Side-chain variants of a nanobody against a Solanum Myb/SANT-like domain-containing protein

Target, a Myb/SANT-like domain-containing protein from Solanum: MEIQKSSMQPAKRSRRSTPSTQRTWTPTEESTLINGLKELCVNGWRADNGTFRPGYLMELEHYLRERHPESGLKSEPHVNSKLKFWKRSYASLSLLKGRNGLGFQYSDGTIIIDDPKEWDKFLKDEPGASNMNTKKWPLFADWEEIFGKDRQLENMQKGH

Starting nanobody: QLQLVESGGGLVQAGGSLRLSCTASGFMVLMGWFRQGPGKEREFVASIRWISGRTNYADSVKGRFTISRDNAKNTLYLQMNSLKSEDTAVYYCAATTQYTKELRLSEEAADYWGKGTRVTVSS

Predicted structure:
Amino acid sequence: MEIQKSSMQPAKRSRRSTPSTQRTWTPTEESTLINGLKELCVNGWRADNGTFRPGYLMELEHYLRERHPESGLKSEPHVNSKLKFWKRSYASLSLLKGRNGLGFQYSDGTIIIDDPKEWDKFLKDEPGASNMNTKKWPLFADWEEIFGKDRQLENMQKGH
Amino acid sequence: QLQLVESGGGLVQAGGSLRLSCTASGFMVLMGWFRQGPGKEREFVASIRWISGRTNYADSVKGRFTISRDNAKNTLYLQMNSLKSEDTAVYYCAATTQYTKELRLSEEAADYWGKGTRVTVSS
């Protein structure tokens, strides 16, 4: 069973069925993780295919421990799960941004729907983008810097 | 491969201060300083995990020495304060590029070494 980070869903979805031990990240912890990922990028931790070298999750754990010593955040499951969620969110937003002006638009962390029929068509192809229009996505520019060269993620985005 | 170039050694009076630098030519996991005094075995001084900035110090230098790095310049520093005659040594920059969970750089794990810079503390 895949364990997800805190839900981004509106209150009208069914109540949480996941274990009560799910960890919610604070905005400052998220900012620290972004900064750690950027440090990896500029310090030679990116492989030729745009992914990070083995051991990078442990480096991020040390990075968080130095700056948030009481957080208890671990490479597994916390950092790994957070990055999986961010990568999926980035992939969906990238596809959406590539289709700007076709009835919906991503701009500055906000999704605006001009034509609900075109949005529904997009969601048939990308069901993971469901409800992303109900939230703001302020970290997308940071994710683009960090994940935008990841060939494995790009291959997963292209579908079938 | 990774190249390490030290600088900043010299003669300094007891109680004085000196800053050592070490420029690296590639990525690192863990970097640090070792020293070898006259007639002594080489010993650990301090290390820093490159990405996180987490540090480890030998007890003999804790509170007097500060290890730091500048990621943009790919440069390691050792600020040495309150110097004593027993700090007289050749100081070596060392690094590993291999995965480790440790905070302290062991001599055995250090794959790359500088040529050393001499520090002499006079009374």
């Amino acid at each position: 069973m895949e364990i997800q980070k805190s839900s981004m869903q509106p209150a009208k979805r069914s109540r949480r069925s996941t274990p009560s031990t799910q960890r919610t990240w604070t905005p400052t912890e998220e900012s620290t993780l972004i900064n750690g990922l950027k440090e990896l990028c500029v310090n030679g931790w990116r492989a030729d295919n745009g992914t990070f070298r083995p051991g990078y999750l442990m480096e991020l754990e040390h990075y968080l421990r130095e700056r948030h010593p009481e957080s208890g955040l671990k490479s597994e499951p916390h950092v790994n799960s957070k990055l999986k969620f961010w990568k999926r969110s980035y992939a969906s937003l990238s596809l959406l941004k590539g289709r700007n002006g076709l009835g919906f638009q991503y701009s500055d962390g906000t999704i605006i729907i001009d034509d609900p029929k075109e949005w529904d068509k997009f969601l048939k192809d990308e069901p993971g983008a469901s409800n992303m229009n109900t939230k703001k996505w302020p970290l997308f520019a940071d994710w683009e810097e960090i994940f935008g060269k990841d060939r494995q993620l790009e291959n997963m985005q292209k579908g079938h | 491969q990774l190249q390490l170039v030290e600088s900043g050694g010299g003669l300094v009076q007891a109680g004085g201060s000196l800053r050592l630098s070490c420029t690296a030519s590639g990525f690192m996991v863990l970097m640090g300083w070792f020293r070898q005094g006259p007639g002594k075995e080489r010993e650990f001084v301090a290390s820093i995990r490159w990405i996180s900035g987490r540090t480890n110090y030998a007890d003999s230098v804790k509170g007097r020495f500060t290890i730091s790095r500048d990621n943009a310049k790919n440069t390691l520093y050792l600020q040495m304060n309150s110097l004593k005659s027993e700090d007289t040594a050749v100081y070596y920059c060392a690094a590993t590029t291999q995965y480790t969970k440790e905070l302290r750089l062991s001599e055995e794990a250090a794959d790359y070494w500088g040529k050393g810079t001499r520090v002499t503390v006079s009374s």

The site comprises two helical stretches of the target, E39 to N43 and M58 to R67, and the loop between them, which carries W45, R53 and G55. In the starting design, binder F27 and V29 lie against the loop, binder residues 49 to 52 span the helices, and binder Y99 and K101 meet target M58. Residues are numbered sequentially along each chain, without an antibody numbering scheme.

All structures here are models, and each gain, loss or retention of binding is computed rather than measured. Every variant is made from, and compared with, the best design so far, called the reference.

1. S52->T is predicted to be severely damaging. In the reference, the serine rests against target H62 and Y63 and makes a backbone hydrogen bond with target R67. Threonine keeps the hydroxyl and adds a methyl group close to the main chain. Crowding is a possible cause, but the variant cannot be placed reliably on the target, so its contacts are unknown.

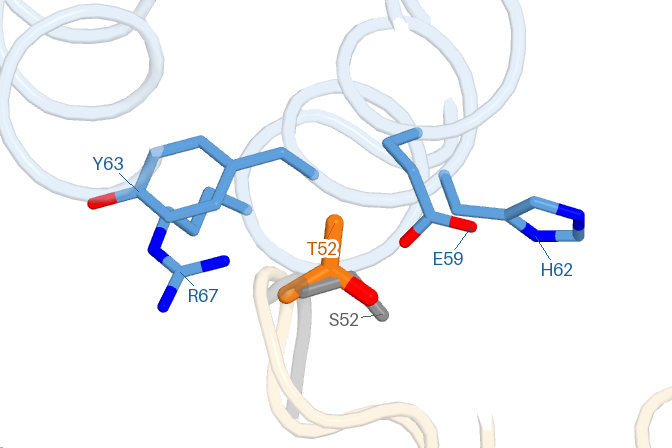
S52->T laid onto the reference pose, with the old side chain in gray, the new one in orange, and target E59, H62, Y63 and R67 in blue. The close-ups each come from a single predicted structure, whose polar contacts are dashed; the discussion ignores those that don't recur across predictions.

2. W50->Y underperforms in silico. The tryptophan both lies against target N43 and forms a hydrogen bond with it. Tyrosine is also aromatic and can donate a hydrogen bond, but its smaller ring and differently placed donor may not serve both roles. The variant's binding position is too uncertain to confirm this, and W50 stays.

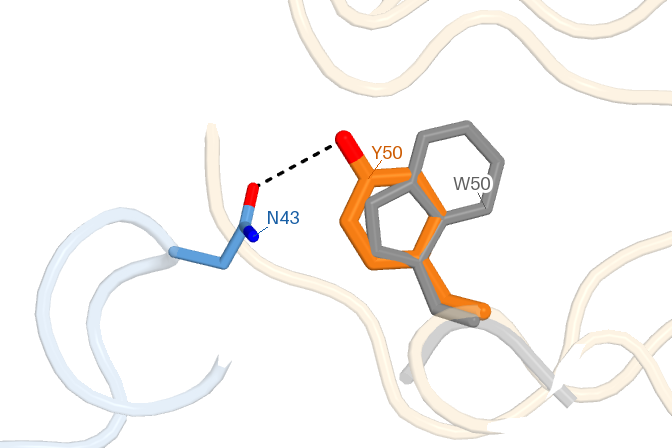
W50->Y beside target N43.

3. K101->D outperforms the reference by a wide margin in silico and takes its place. The lysine touches target M58 and makes a backbone hydrogen bond with target H62. Aspartate keeps the M58 contact and offers H62 a side-chain hydrogen bond. A short, negatively charged acceptor plausibly suits this helix, which also carries target R65, better than a long cation does.

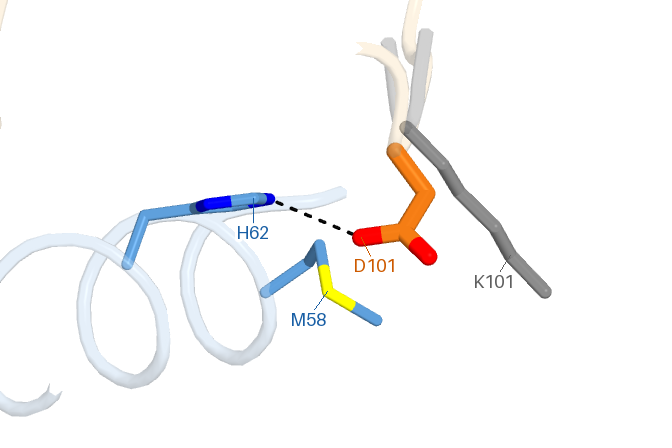
K101->D with target M58 and H62.

4. L103->N is predicted to be helpful, and it joins D101 in the reference. Leucine only grazes target H62, whereas the asparagine forms a hydrogen bond with it. Binder R54 leaves H62 and gains a salt bridge with target E66, binder W50 gains packing against target N43, and binder S52 loses contact with target Y63. A polar residue seems to fit here, although with so many shifts the gain cannot be assigned to the new hydrogen bond alone.

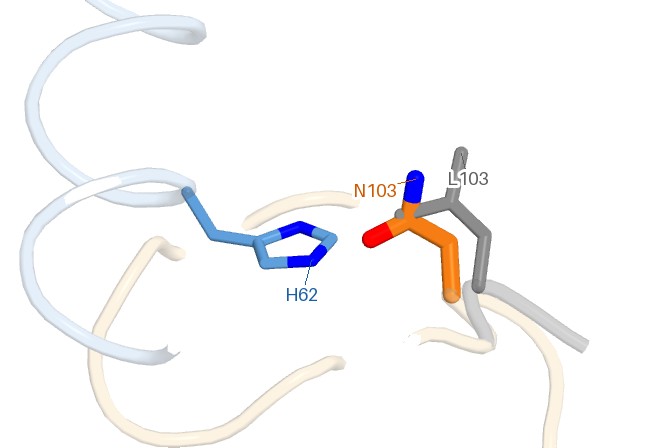
L103->N next to target H62.

5. For F27->E, the predicted effect is strongly negative. The phenyl ring covers target G44, W45 and R53 in the loop. Glutamate trades that packing for a salt bridge with R53, and binder W50, I51 and D101 each lose a contact as well. An ion pair must pay for stripping water from both charges, and this one probably cannot make up for the lost aromatic surface.

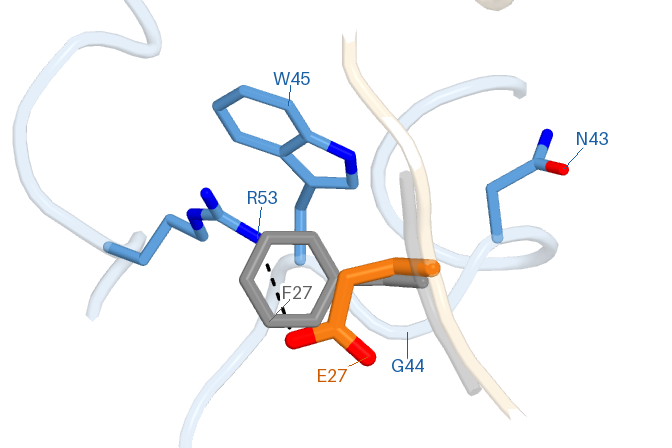
F27->E among target N43, G44, W45 and R53.

6. S52->I underperforms badly in silico. Isoleucine keeps the serine's contacts with target H62 and R67 and also reaches target Y63. Binder I51 gains contact with Y63 too, and binder Y99 leaves target G55 and bonds to H62. However, H62 loses its backbone hydrogen bond with binder D101 and its bond with binder N103. The added bulk appears to disturb the polar network around this histidine.

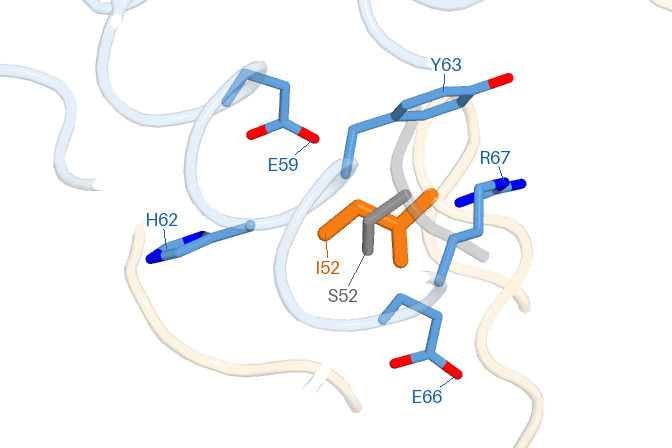
S52->I with target E59, H62, Y63, E66 and R67.

7. V29->N is predicted to be very harmful. Valine presents a nonpolar surface to target W45. Asparagine still touches that ring and adds a hydrogen bond to target E59, but binder D101 and N103 each lose a hydrogen bond with target H62. The amide may be a poor neighbor for the indole, or its new bond may draw the nanobody slightly out of position.

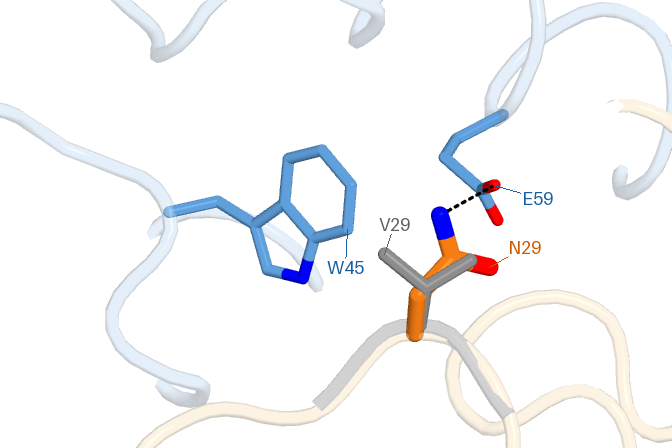
V29->N near target W45 and E59.

8. R49->Q has a large negative predicted effect. The arginine forms a salt bridge with target E59 and lies against target H62. Glutamine is shorter and neutral, and the variant yields no dependable model of the complex. The likely inference is that arginine's charge and reach help anchor the nanobody on this helix.

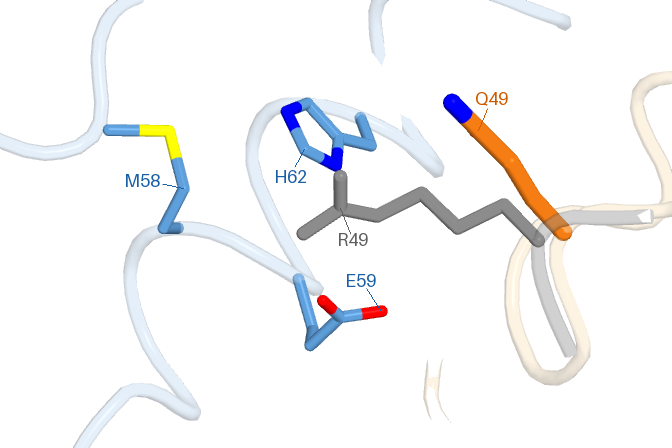
R49->Q with target M58, E59 and H62.

9. N103->S is predicted to be harmless, with no clear gain, so the reference keeps asparagine. Serine gives up the hydrogen bond to target H62 and makes no lasting contact with the target. That bond therefore seems dispensable, and the benefit in variant 4 may owe something to the removal of leucine.

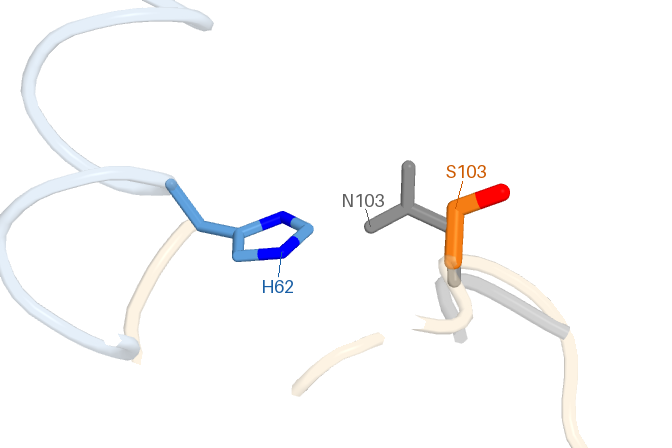
N103->S beside target H62.

10. D101->K, a return to the starting residue, underperforms in silico. Lysine preserves the contact with target M58 and the backbone hydrogen bond with target H62, but loses the aspartate's side-chain bond to that histidine. Binder R49 picks up a bond to H62, while binder Y99 slips off target G55. The result agrees with variant 3 and shows that the predicted preference for aspartate holds with N103 present.

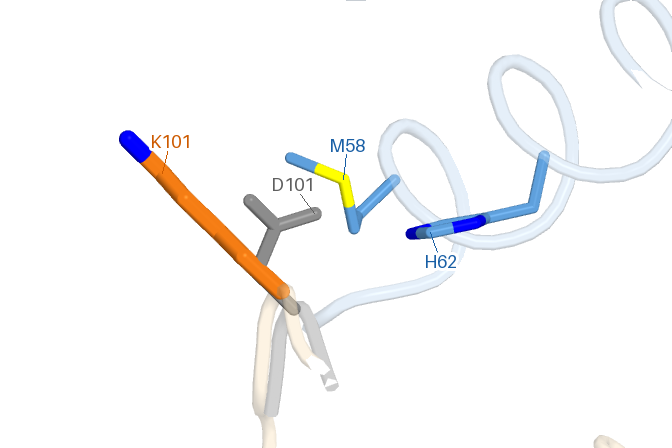
D101->K with target M58 and H62.

11. N103->T is predicted to be highly damaging. Like serine, threonine drops the bond to target H62 and has no stable partner on the target, so that loss alone cannot explain the outcome. Here binder D101 also loses its backbone bond with H62, binder R54 approaches the like-charged target R65, and binder S52 touches target Y63. Threonine's branch at the beta carbon may alter the shape of the binder loop and so act indirectly.

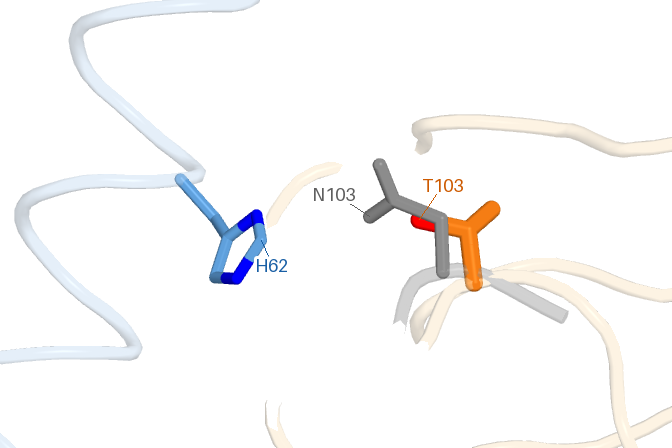
N103->T near target H62.

12. Y99->T is predicted to be advantageous and is carried into the reference. Threonine contacts target G55 and M58 just as tyrosine does, and binder R49 gains a hydrogen bond to target H62. The large ring is apparently unnecessary, and a compact side chain may let neighboring residues settle more favorably against the helix.

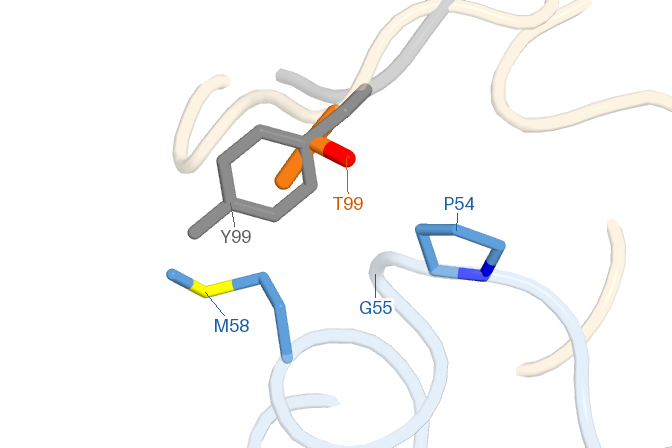
Y99->T with target P54, G55 and M58.

13. The predicted effect of S52->G is sharply negative. Glycine keeps the backbone hydrogen bond with target R67 and adds one with target E39, but gives up the serine's packing against target H62. Binder N71 loses its bond to E39, and binder I51 and T99 part from target E59 and G55, respectively. Together with variants 1 and 6, this suggests a closely fitted position that needs a side chain but has little room for a branched one.

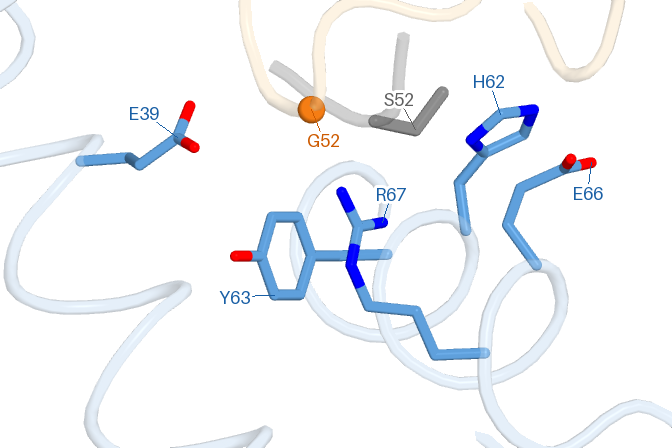
S52->G among target E39, H62, Y63, E66 and R67.

14. R54->G is predicted to be tolerated, and the reference is unchanged. Arginine lies along target E66 and forms a salt bridge with it, whereas glycine scarcely reaches it. Packing shifts elsewhere, with gains at binder R49 and S52 and losses at binder W50, I51 and T99. This salt bridge seems to contribute little overall, in contrast to the one made by R49.

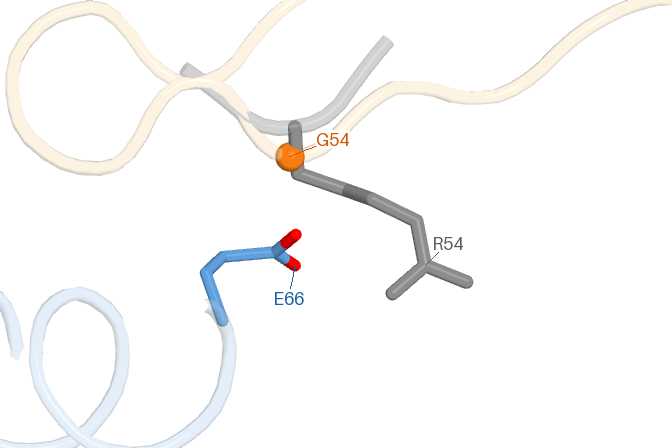
R54->G beside target E66.

15. V29->T performs about as well as the reference in silico, and valine is retained. Valine rests against target W45, while threonine only brushes W45 and target E59. Threonine has nearly the shape of valine, which may explain why it is accepted where asparagine is not.

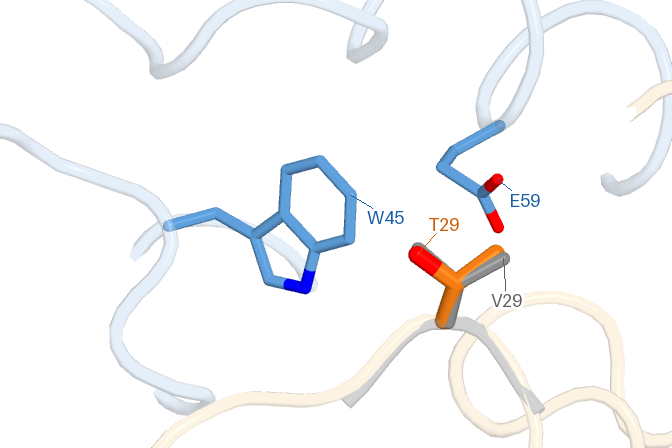
V29->T near target W45 and E59.

The best design overall is variant 12, which carries Y99->T/K101->D/L103->N. It greatly outperforms the starting nanobody in silico, and its interface is predicted with confidence.

Final nanobody: QLQLVESGGGLVQAGGSLRLSCTASGFMVLMGWFRQGPGKEREFVASIRWISGRTNYADSVKGRFTISRDNAKNTLYLQMNSLKSEDTAVYYCAATTQTTDENRLSEEAADYWGKGTRVTVSS

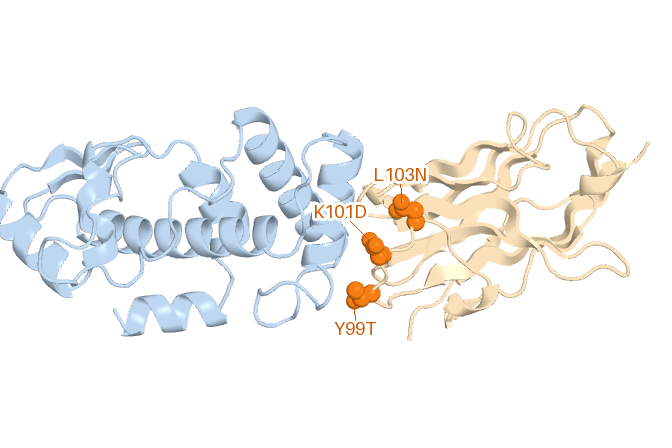
The final complex, with the target in pale blue, the binder in pale orange, and the side chains of Y99->T/K101->D/L103->N as orange spheres.

The predictions favor a binder that covers the target loop with nonpolar surface and meets the helix around target H62 with well-placed polar groups. At the loop, this means an aromatic F27 against target G44, W45 and R53, supported by valine or the similarly shaped threonine at binder position 29. Binder W50, I51 and N71 engage the helix bearing target E39 and N43. Tryptophan is preferred to tyrosine at position 50, and the other two positions are untested.

Along the other helix, the predictions favor binder R49 paired with target E59, serine at position 52, a compact threonine at 99 against target G55 and M58, and aspartate at 101. In the final model, that aspartate bonds to target H62 and forms a salt bridge with target R65, despite lying near target E61. Binder position 103 accepts asparagine or serine, and position 54 can do without its arginine.

The changes to avoid, by prediction, are threonine, isoleucine or glycine at binder position 52, glutamine at 49, glutamate at 27, asparagine at 29, lysine at 101, and threonine or leucine at 103. Several of these add a contact of their own, so each mutation is best judged by what it preserves across the whole interface.